# Mutating a nanobody against a helix-turn-helix protein

The target is a DNA-binding helix-turn-helix protein from Actinomycetes, or possibly one domain of it.

Target sequence: MSDTSEFEDRSSDWKTGTWPQKLWREAVGETIREARTERGDRLTDVAERAGVSTQYLSEIERGLKDPSSEVLHAVSGALDLTTREVTRRSSELIECATARLEVFLAA

Starting nanobody, numbered sequentially along the chain: QVQLVESGGGLVQPGGSLRLSCAASRSISGTLVVGWYRQAPGKERESVASHLFLSLTNYADSVKGRFTISRDNAKNTVYLQMNSLKPEDTAVYYCTTLDRGETSPSWGQGTQVTVSS

Structure prediction before any mutation:
């Protein structure tokens, strides 16, 4: 029935050894971007408060870089969030995304 | 509600290439799933390619290695690069998106792709 092997049959990119980490990295980035835009902050403002370059923050938001736990803590704090809350939102986003993909593929 | 407009379809010879474009009426940078479906005459509509988040892709077996989905969030546009086209690829191609708050996909009106000698 619906299971992990069904996903494997539909996409080789989804089942690579790097796929779960890539999805997580992208979800964390999107969570950070959403929190920043909800506050009305610019990339430069958050980057300065977090002690990272604007370029690096942009790459984090776009899911191109996997921030260290230290960087993630600093960026979260710059957004008035705990790392726990960023992690919670990111997990929720992954759950939503996978459910939406299932709806999309069944269409 | 997003409106999707496909373009780039047309008549092409076997072995040829086409690039389909899908312009979205609003930002797609946070859109969870974007993709392409196709429907040939007398056949059921089928998923061709999908893109989850920023870089995660899925392809129908019949198009793997020949078709590439991509998106440019700055331009609010989804693309389907179709190479090594075959007569069996003849169909109406639909752009599709599904966002966080939606319970069903948004669909474009379709663009005809015809592959024949």
């Amino acid at each position: 029935m619906s299971d992990t092997s069904e996903f494997e049959d539909r996409s080789s990119d989804w089942k690579t050894g790097t796929w779960p980490q890539k999805l997580w990295r992208e979800a964390v980035g999107e969570t950070i971007r959403e929190a920043r835009t909800e506050r009305g902050d610019r990339l430069t403002d958050v980057a300065e408060r977090a002690g990272v370059s604007t370029q690096y923050l942009s790459e984090i938001e776009r899911g191109l870089k996997d921030p260290s736990s230290e960087v993630l803590h600093a960026v979260s704090g710059a957004l008035d969030l705990t790392t726990r809350e960023v992690t919670r939102r990111s997990s929720e986003l992954i759950e939503c995304a996978t459910a939406r993909l299932e709806v999309f593929l069944a269409a | 509600q997003v409106q999707l407009v496909e373009s780039g379809g047309g008549l092409v010879q076997p072995g040829g290439s086409l690039r389909l474009s899908c312009a979205a009426s609003r930002s797609i940078s946070g859109t969870l799933v974007v993709g392409w479906y196709r429907q040939a005459p007398g056949k059921e509509r089928e998923s061709v390619a999908s893109h989850l988040f920023l870089s995660l892709t899925n392809y129908a077996d019949s198009v793997k290695g020949r078709f590439t989905i991509s998106r440019d969030n700055a331009k609010n546009t989804v693309y389907l690069q179709m190479n090594s086209l075959k007569p069996e690829d003849t169909a109406v191609y639909y752009c599709t998106t599904l966002d966080r708050g939606e319970t069903s996909p948004s669909w474009g009106q379709g663009t005809q792709v015809t592959v024949s000698s």

All structures and binding outcomes here were computed, and nothing was measured.

Trial 1. Predicted affinity after S29E/S55W stood level with that of the starting design, our first reference. In CDR1, Ser29 had only grazed the target, whereas Glu29 formed a salt bridge with target Arg33. In CDR2, Ser55 had touched target Lys22 and hydrogen-bonded to Glu26. Tryptophan traded those bonds for packing against target Arg10, Glu26 and Leu64 and a hydrogen bond to the Arg62 backbone. Gains and losses may have cancelled, and neither mutation was kept.

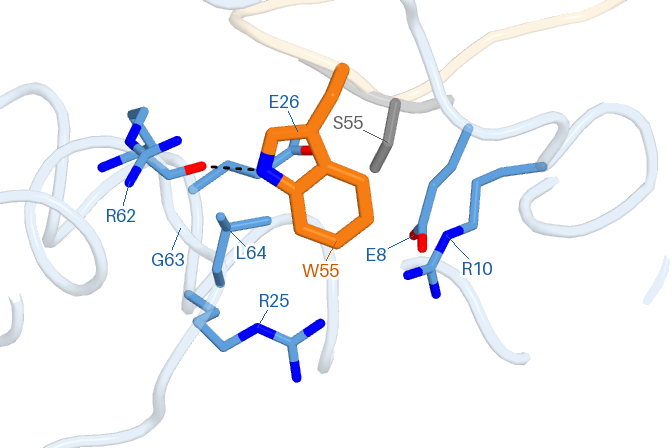
S55W near target Arg10, Glu26, Arg62 and Leu64, with the old side chain in gray, the new one in orange and target residues in blue. Here and below, any dashes link polar atoms that lie close in one sampled model; a bond that most other predictions lack is treated as absent in the text.

Trial 2. Carrying F53G, the nanobody was predicted to be a weaker binder than the reference. Phe53 in CDR2 had lain against Leu23, Glu26, Ala27, Leu93 and Ala97, a mostly hydrophobic patch on the target's helices. The glycine variant could not be placed with confidence and was dropped. Removing the side chain probably left the patch uncovered and loosened the loop.

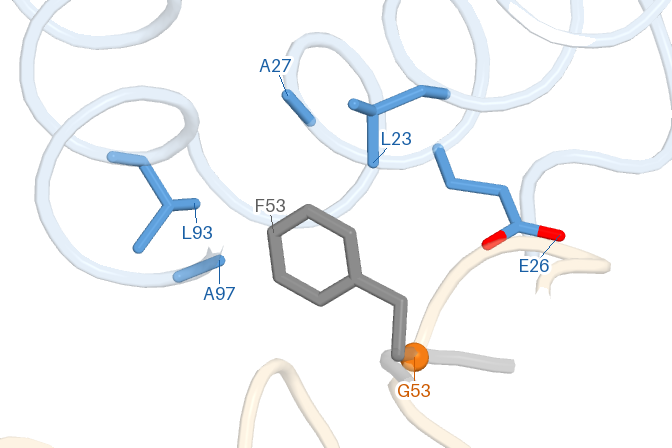
F53G laid onto the earlier design's pose, with target Leu23, Glu26, Ala27, Leu93 and Ala97.

Trial 3. For predicted binding, G35W was harmful. Gly35, at the end of CDR1, had just brushed target Phe104, and with tryptophan there no reliable pose emerged. A likely reason is that the large indole ring took up room that Phe104 needed. Glycine stayed.

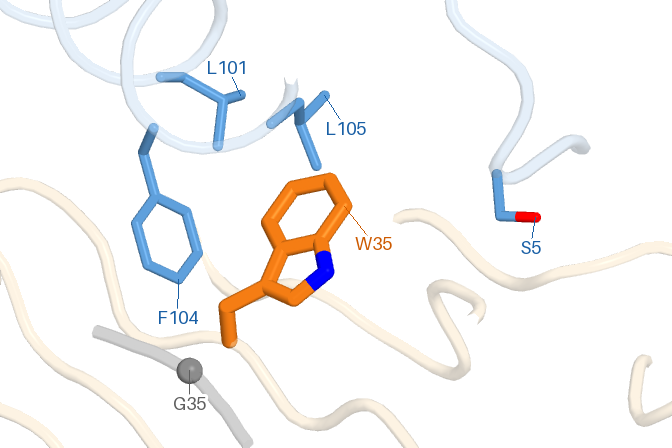
G35W beside target Leu101, Phe104 and Leu105.

Trial 4. The T57I mutant was expected to bind about as well as the reference. Thr57 in CDR2 had made a backbone hydrogen bond to Ser11 in a target loop. Ile57 made no lasting contact, and the binder's Leu54 also stopped packing against target Glu26. Neither contact seemed to count for much, and the reference was unchanged.

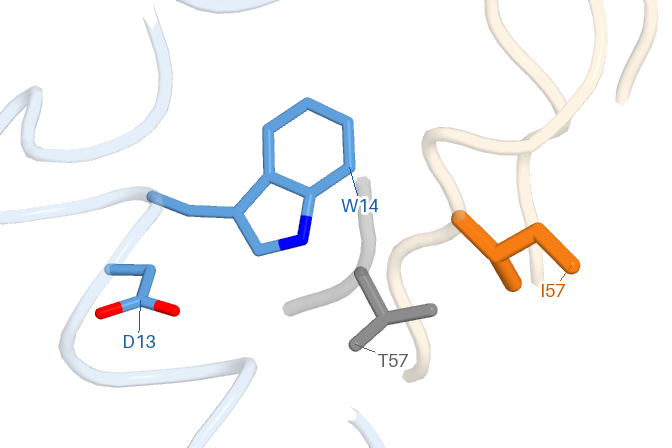
T57I near target Asp13 and Trp14.

Trial 5. With F53M, predicted affinity rose, and this mutant became the reference. Methionine covered the same target residues as phenylalanine: Leu23, Glu26, Ala27, Leu93 and Ala97. Elsewhere, the binder's Tyr59 reached target Ser11, while its Arg100 lost touch with target Leu93. These contacts do not clearly explain the gain, though a flexible hydrophobic chain may fit the patch more closely than a rigid ring.

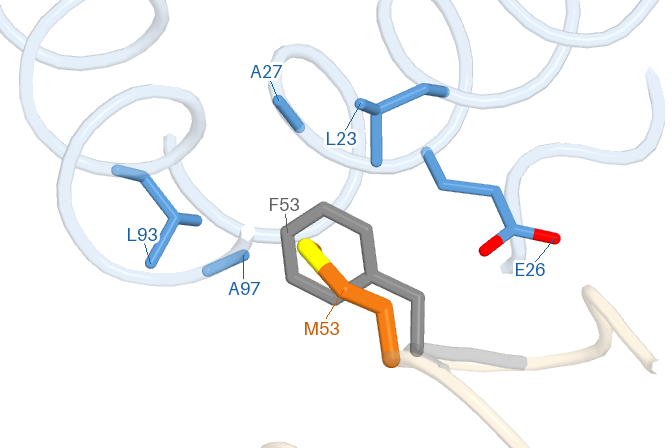
F53M among target Leu23, Glu26, Ala27, Leu93 and Ala97.

Trial 6. Modelled affinity after S29R stood above that of the reference. Ser29 had no consistent partner in this design, but arginine formed a salt bridge with target Glu30 and packed against target Arg33, despite their like charges. Its length and charge plausibly let it use a surface where serine did little. The mutation was carried forward.

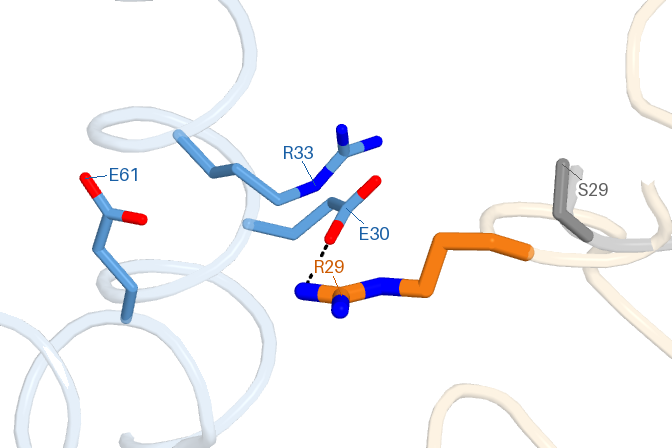
S29R next to target Glu30 and Arg33.

Trial 7. Carrying L56I/D99S, the nanobody was predicted to be a far weaker binder. Leu56 in CDR2 had packed against target Trp19, Lys22 and Leu23, and isoleucine kept only the last two. Ser99 in CDR3 retained the backbone hydrogen bond from Asp99 to target Arg100. The binder's Thr96 gained contact with target Phe104, but its Arg29 let go of Glu30 and Arg33, and its Asn58 left Trp14. These scattered losses may account for the drop, which could not be assigned to either mutation. Both were discarded.

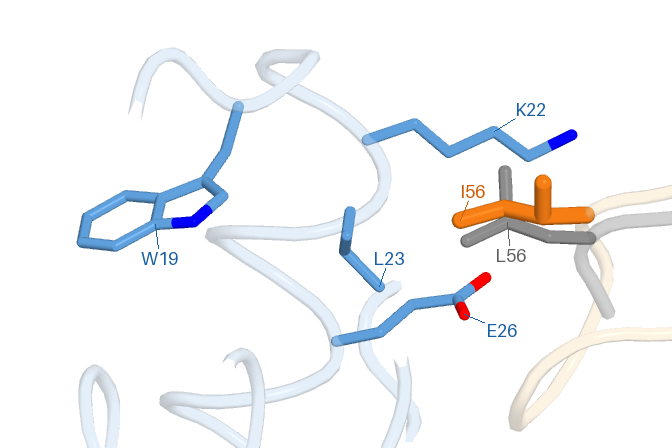
L56I with target Trp19, Lys22, Leu23 and Glu26.

Trial 8. For computed binding, R100T/G101T was very harmful, and the pair was rejected. The binder's Arg100 in CDR3 had formed a salt bridge with target Glu34 and a backbone hydrogen bond with the target's own Arg100. Threonine, short and uncharged, only skimmed these residues. Thr101 lost even the faint contact that glycine had made, and the binder's Met53 came away from target Leu93 and Ala97. The missing salt bridge was a plausible cause, although Thr101 may have contributed.

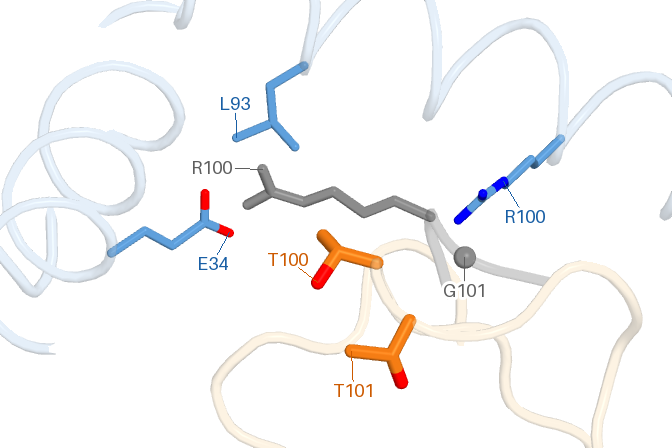
R100T/G101T near target Glu34, Leu93 and Arg100, with the old binder laid onto the new pose.

Trial 9. The M53F/D99E mutant was expected to bind less tightly than the reference and was set aside. The restored Phe53 touched target Leu23, Ala27 and Leu93 but missed Glu26 and Ala97, and the binder's Leu56 lost target Trp19 and Lys22. Glu99 kept the backbone bond to target Arg100. The result agreed with the preference for methionine in trial 5, without ruling out a cost from Glu99.

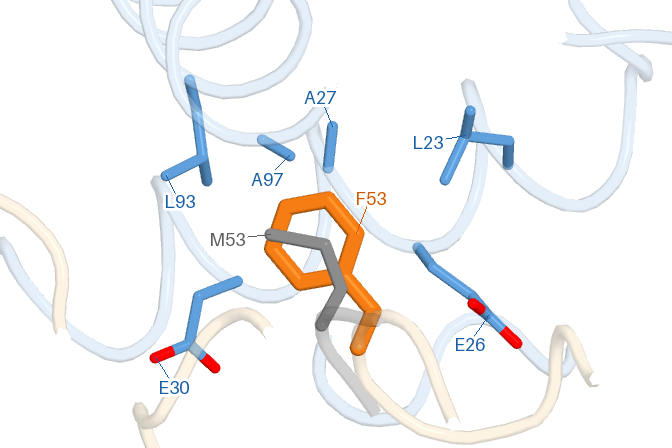
M53F with target Leu23, Glu26, Ala27, Leu93 and Ala97.

Trial 10. With R100G, predicted affinity fell sharply. Glycine could not replace the salt bridge from the binder's Arg100 to target Glu34, and the variant had no trustworthy pose. This single mutation showed that the model depended on the arginine, probably for its reach and charge, though glycine may also have made CDR3 too flexible. Arginine was retained.

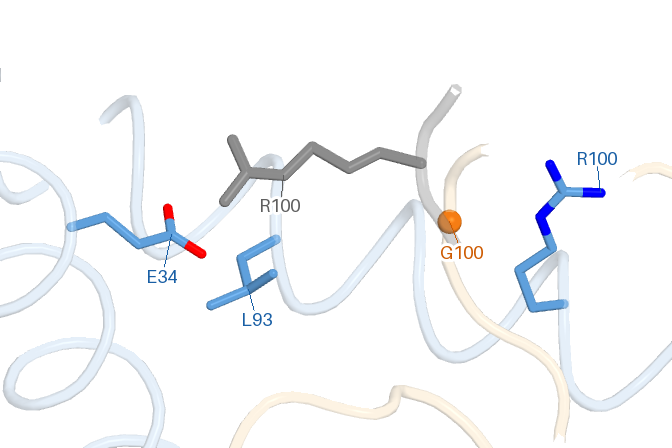
R100G with target Glu34, Leu93 and Arg100.

Trial 11. Predicted affinity after L56I alone stood level with that of the reference, so leucine stayed. Isoleucine again gave up target Trp19 and kept Lys22 and Leu23, this time adding Glu26. One medium-sized hydrophobic side chain could apparently stand in for the other. The large drop in trial 7 therefore seemed to involve D99S, alone or in combination with L56I.

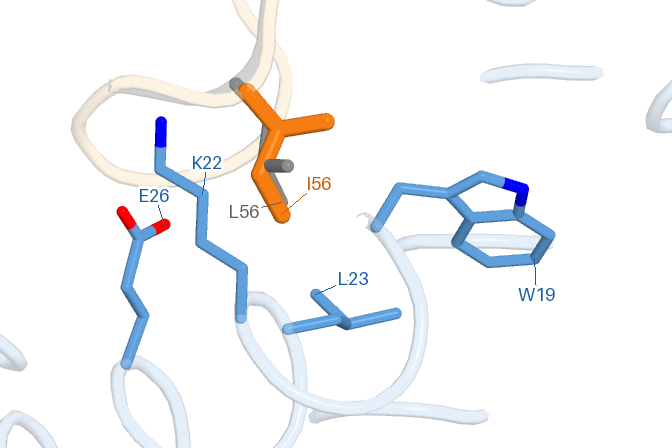
L56I beside target Trp19, Lys22, Leu23 and Glu26.

Trial 12. Carrying P105L, the nanobody was predicted to bind much as the reference did. Pro105 in CDR3 had no stable contact, while leucine packed against Phe104 and Ala107 at the target's C-terminus. The hydrophobic match was reasonable, but the extra packing brought no clear benefit and the mutation was not adopted here.

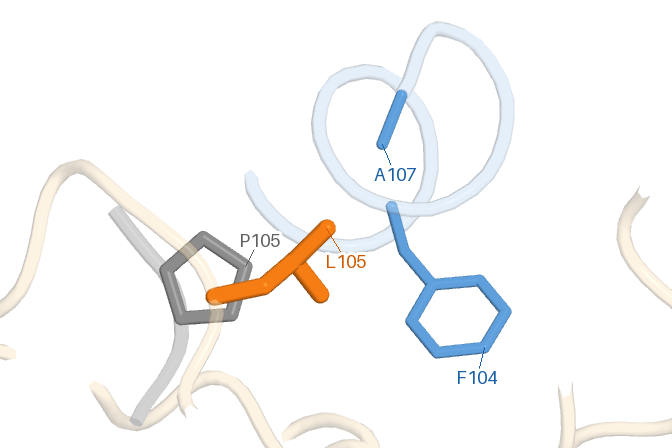
P105L near target Phe104 and Ala107.

Trial 13. For modelled binding, V33Y/N58W was severely harmful. Val33 in CDR1 had nestled against target Arg100, Leu101 and Phe104, and Asn58 in CDR2 had rested on target Trp14. With both replaced by large aromatics, the complex could not be modelled confidently. Crowding was a likely cause, particularly around the closely packed valine, but the two effects could not be separated. Neither mutation was kept.

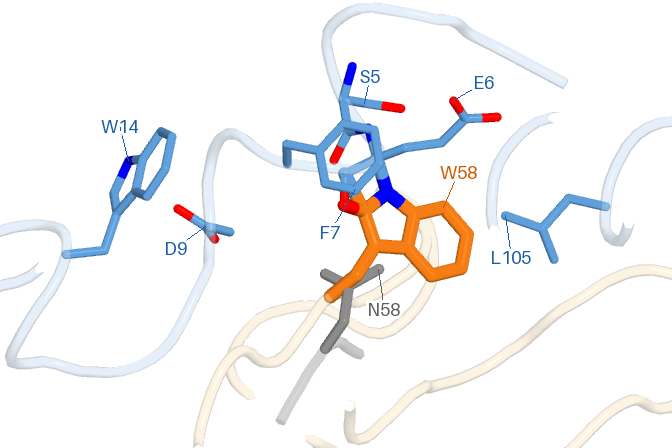
N58W near target Phe7, Asp9, Trp14 and Leu105.

Trial 14. The R29A/D99S mutant was expected to bind more weakly than the reference, which stayed in place. Alanine lost the salt bridge from Arg29 to target Glu30 and only grazed Arg33. Ser99 again preserved the backbone bond to target Arg100. Losing the arginine's contacts fitted the lesson of trial 6, although D99S could have shared responsibility.

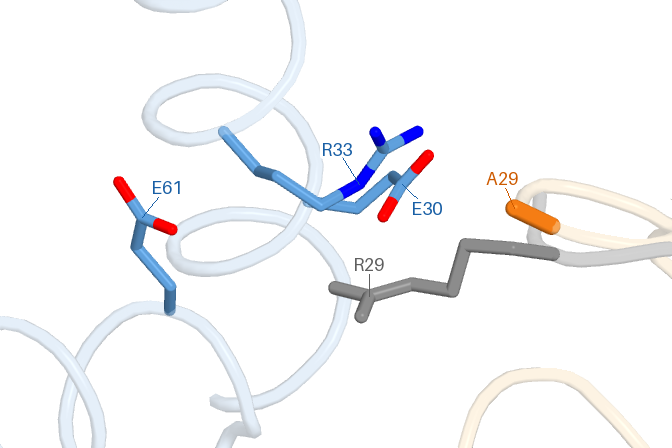
R29A with target Glu30 and Arg33.

Trial 15. With M53F/L56F, predicted affinity fell, and the pair was dropped. Compared with methionine, Phe53 gained target Glu30 but lost Ala97. Phe56 kept target Lys22 and Leu23 but lost Trp19, and the binder's Leu54 parted from target Arg62. Rigid rings may have fitted this surface less well, but the return to Phe53 could have explained the result by itself.

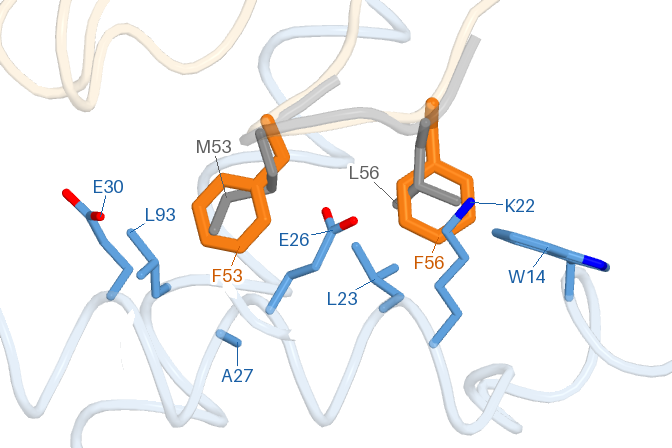
M53F/L56F with target Lys22, Leu23, Glu26, Ala27, Glu30 and Leu93.

Trial 16. Computed affinity after L54R/L98I stood above that of the reference, and both mutations were carried forward. In CDR2, Arg54 kept leucine's backbone bond to target Glu26 and its packing on Glu26 and Arg62, then added a hydrogen bond to the Arg62 backbone. Arginine suits such a spot because its stem can pack while its tip donates hydrogen bonds. In CDR3, Ile98 added target Phe104 to leucine's contacts with Arg100 and Val103. The binder's Thr96, Pro105 and Trp107 also gained contacts with target Phe104, Val103 and Ala107, respectively. Either mutation, or both, could have helped.

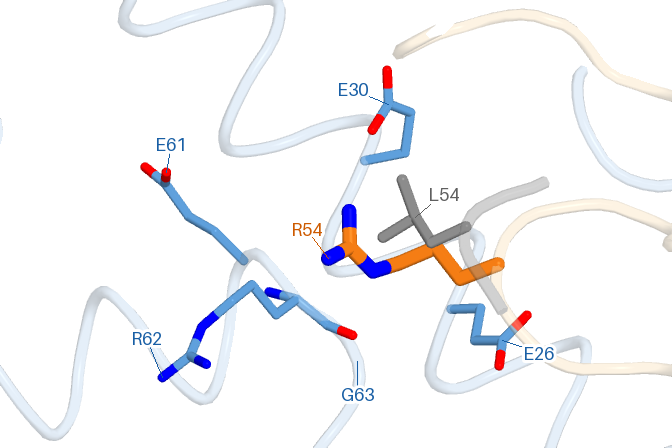
L54R with target Glu26 and Arg62.

Trial 17. Carrying I28L/D99S/S104E/P105L, the nanobody was predicted to be a stronger binder, and it became the reference. Position 28 in CDR1 made no persistent contact before or after. In CDR3, Ser99 kept the backbone bond to target Arg100, and Glu104 lost serine's light touch on target Val103. Leu105 packed against both target Val103 and Phe104, where proline had reached only Val103. The pose shifted, and the binder's Ile98 left Phe104. No single mutation could be credited: P105L had been neutral alone, and D99S had appeared in two weaker designs, so their effects may depend on context.

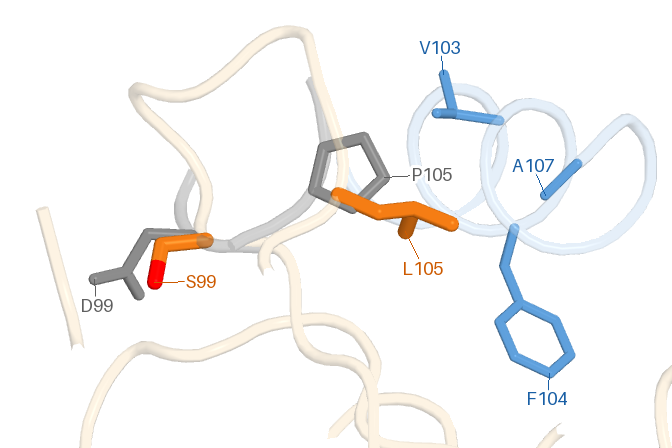
P105L and D99S, shown with target Val103, Phe104 and Ala107.

The design from trial 17 was the best overall, with a confidently modelled interface and far better predicted binding than the start. It carried I28L/S29R/F53M/L54R/L98I/D99S/S104E/P105L.

Final sequence: QVQLVESGGGLVQPGGSLRLSCAASRSLRGTLVVGWYRQAPGKERESVASHLMRSLTNYADSVKGRFTISRDNAKNTVYLQMNSLKPEDTAVYYCTTISRGETELSWGQGTQVTVSS

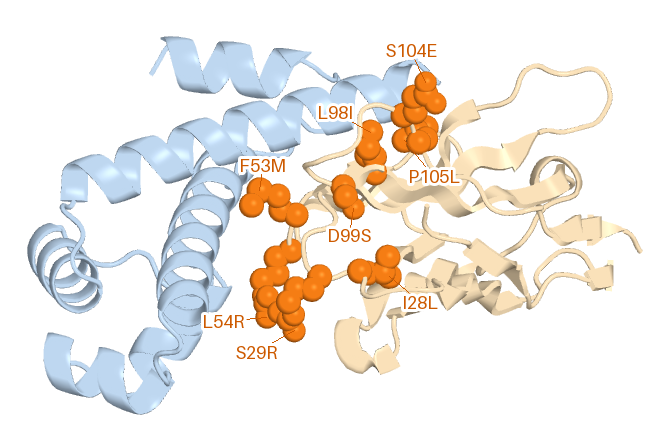
The final complex, with the target in pale blue, the binder in pale orange and side chains that differ from the start as orange spheres.

The predictions favor a binder that covers two largely hydrophobic areas of this target. The patch around target Leu23, Ala27, Leu93 and Ala97 took methionine best among the residues tried at binder position 53, with leucine or isoleucine alongside at 56. The target's C-terminal stretch, centered on Phe104, was held by binder Leu32, Val33, Ile98 and Leu105, together with framework Tyr37, which also hydrogen-bonded to its backbone.

Among polar contacts, the predictions most strongly favor arginine at binder position 100, paired with target Glu34. The final design also used backbone bonds from CDR3 to target Arg100, and hydrogen bonds from Arg54 and Ser55 to target Glu26. Arginine was favored at binder position 29 too, although it ended up packing on target Arg33 without its earlier salt bridge to Glu30.

The predictions argue against glycine at binder positions 53 or 100, tryptophan at 35, and large aromatics at 33 and 58 together. They favor side chains that fit the available space, since extra contacts alone did not always improve a design.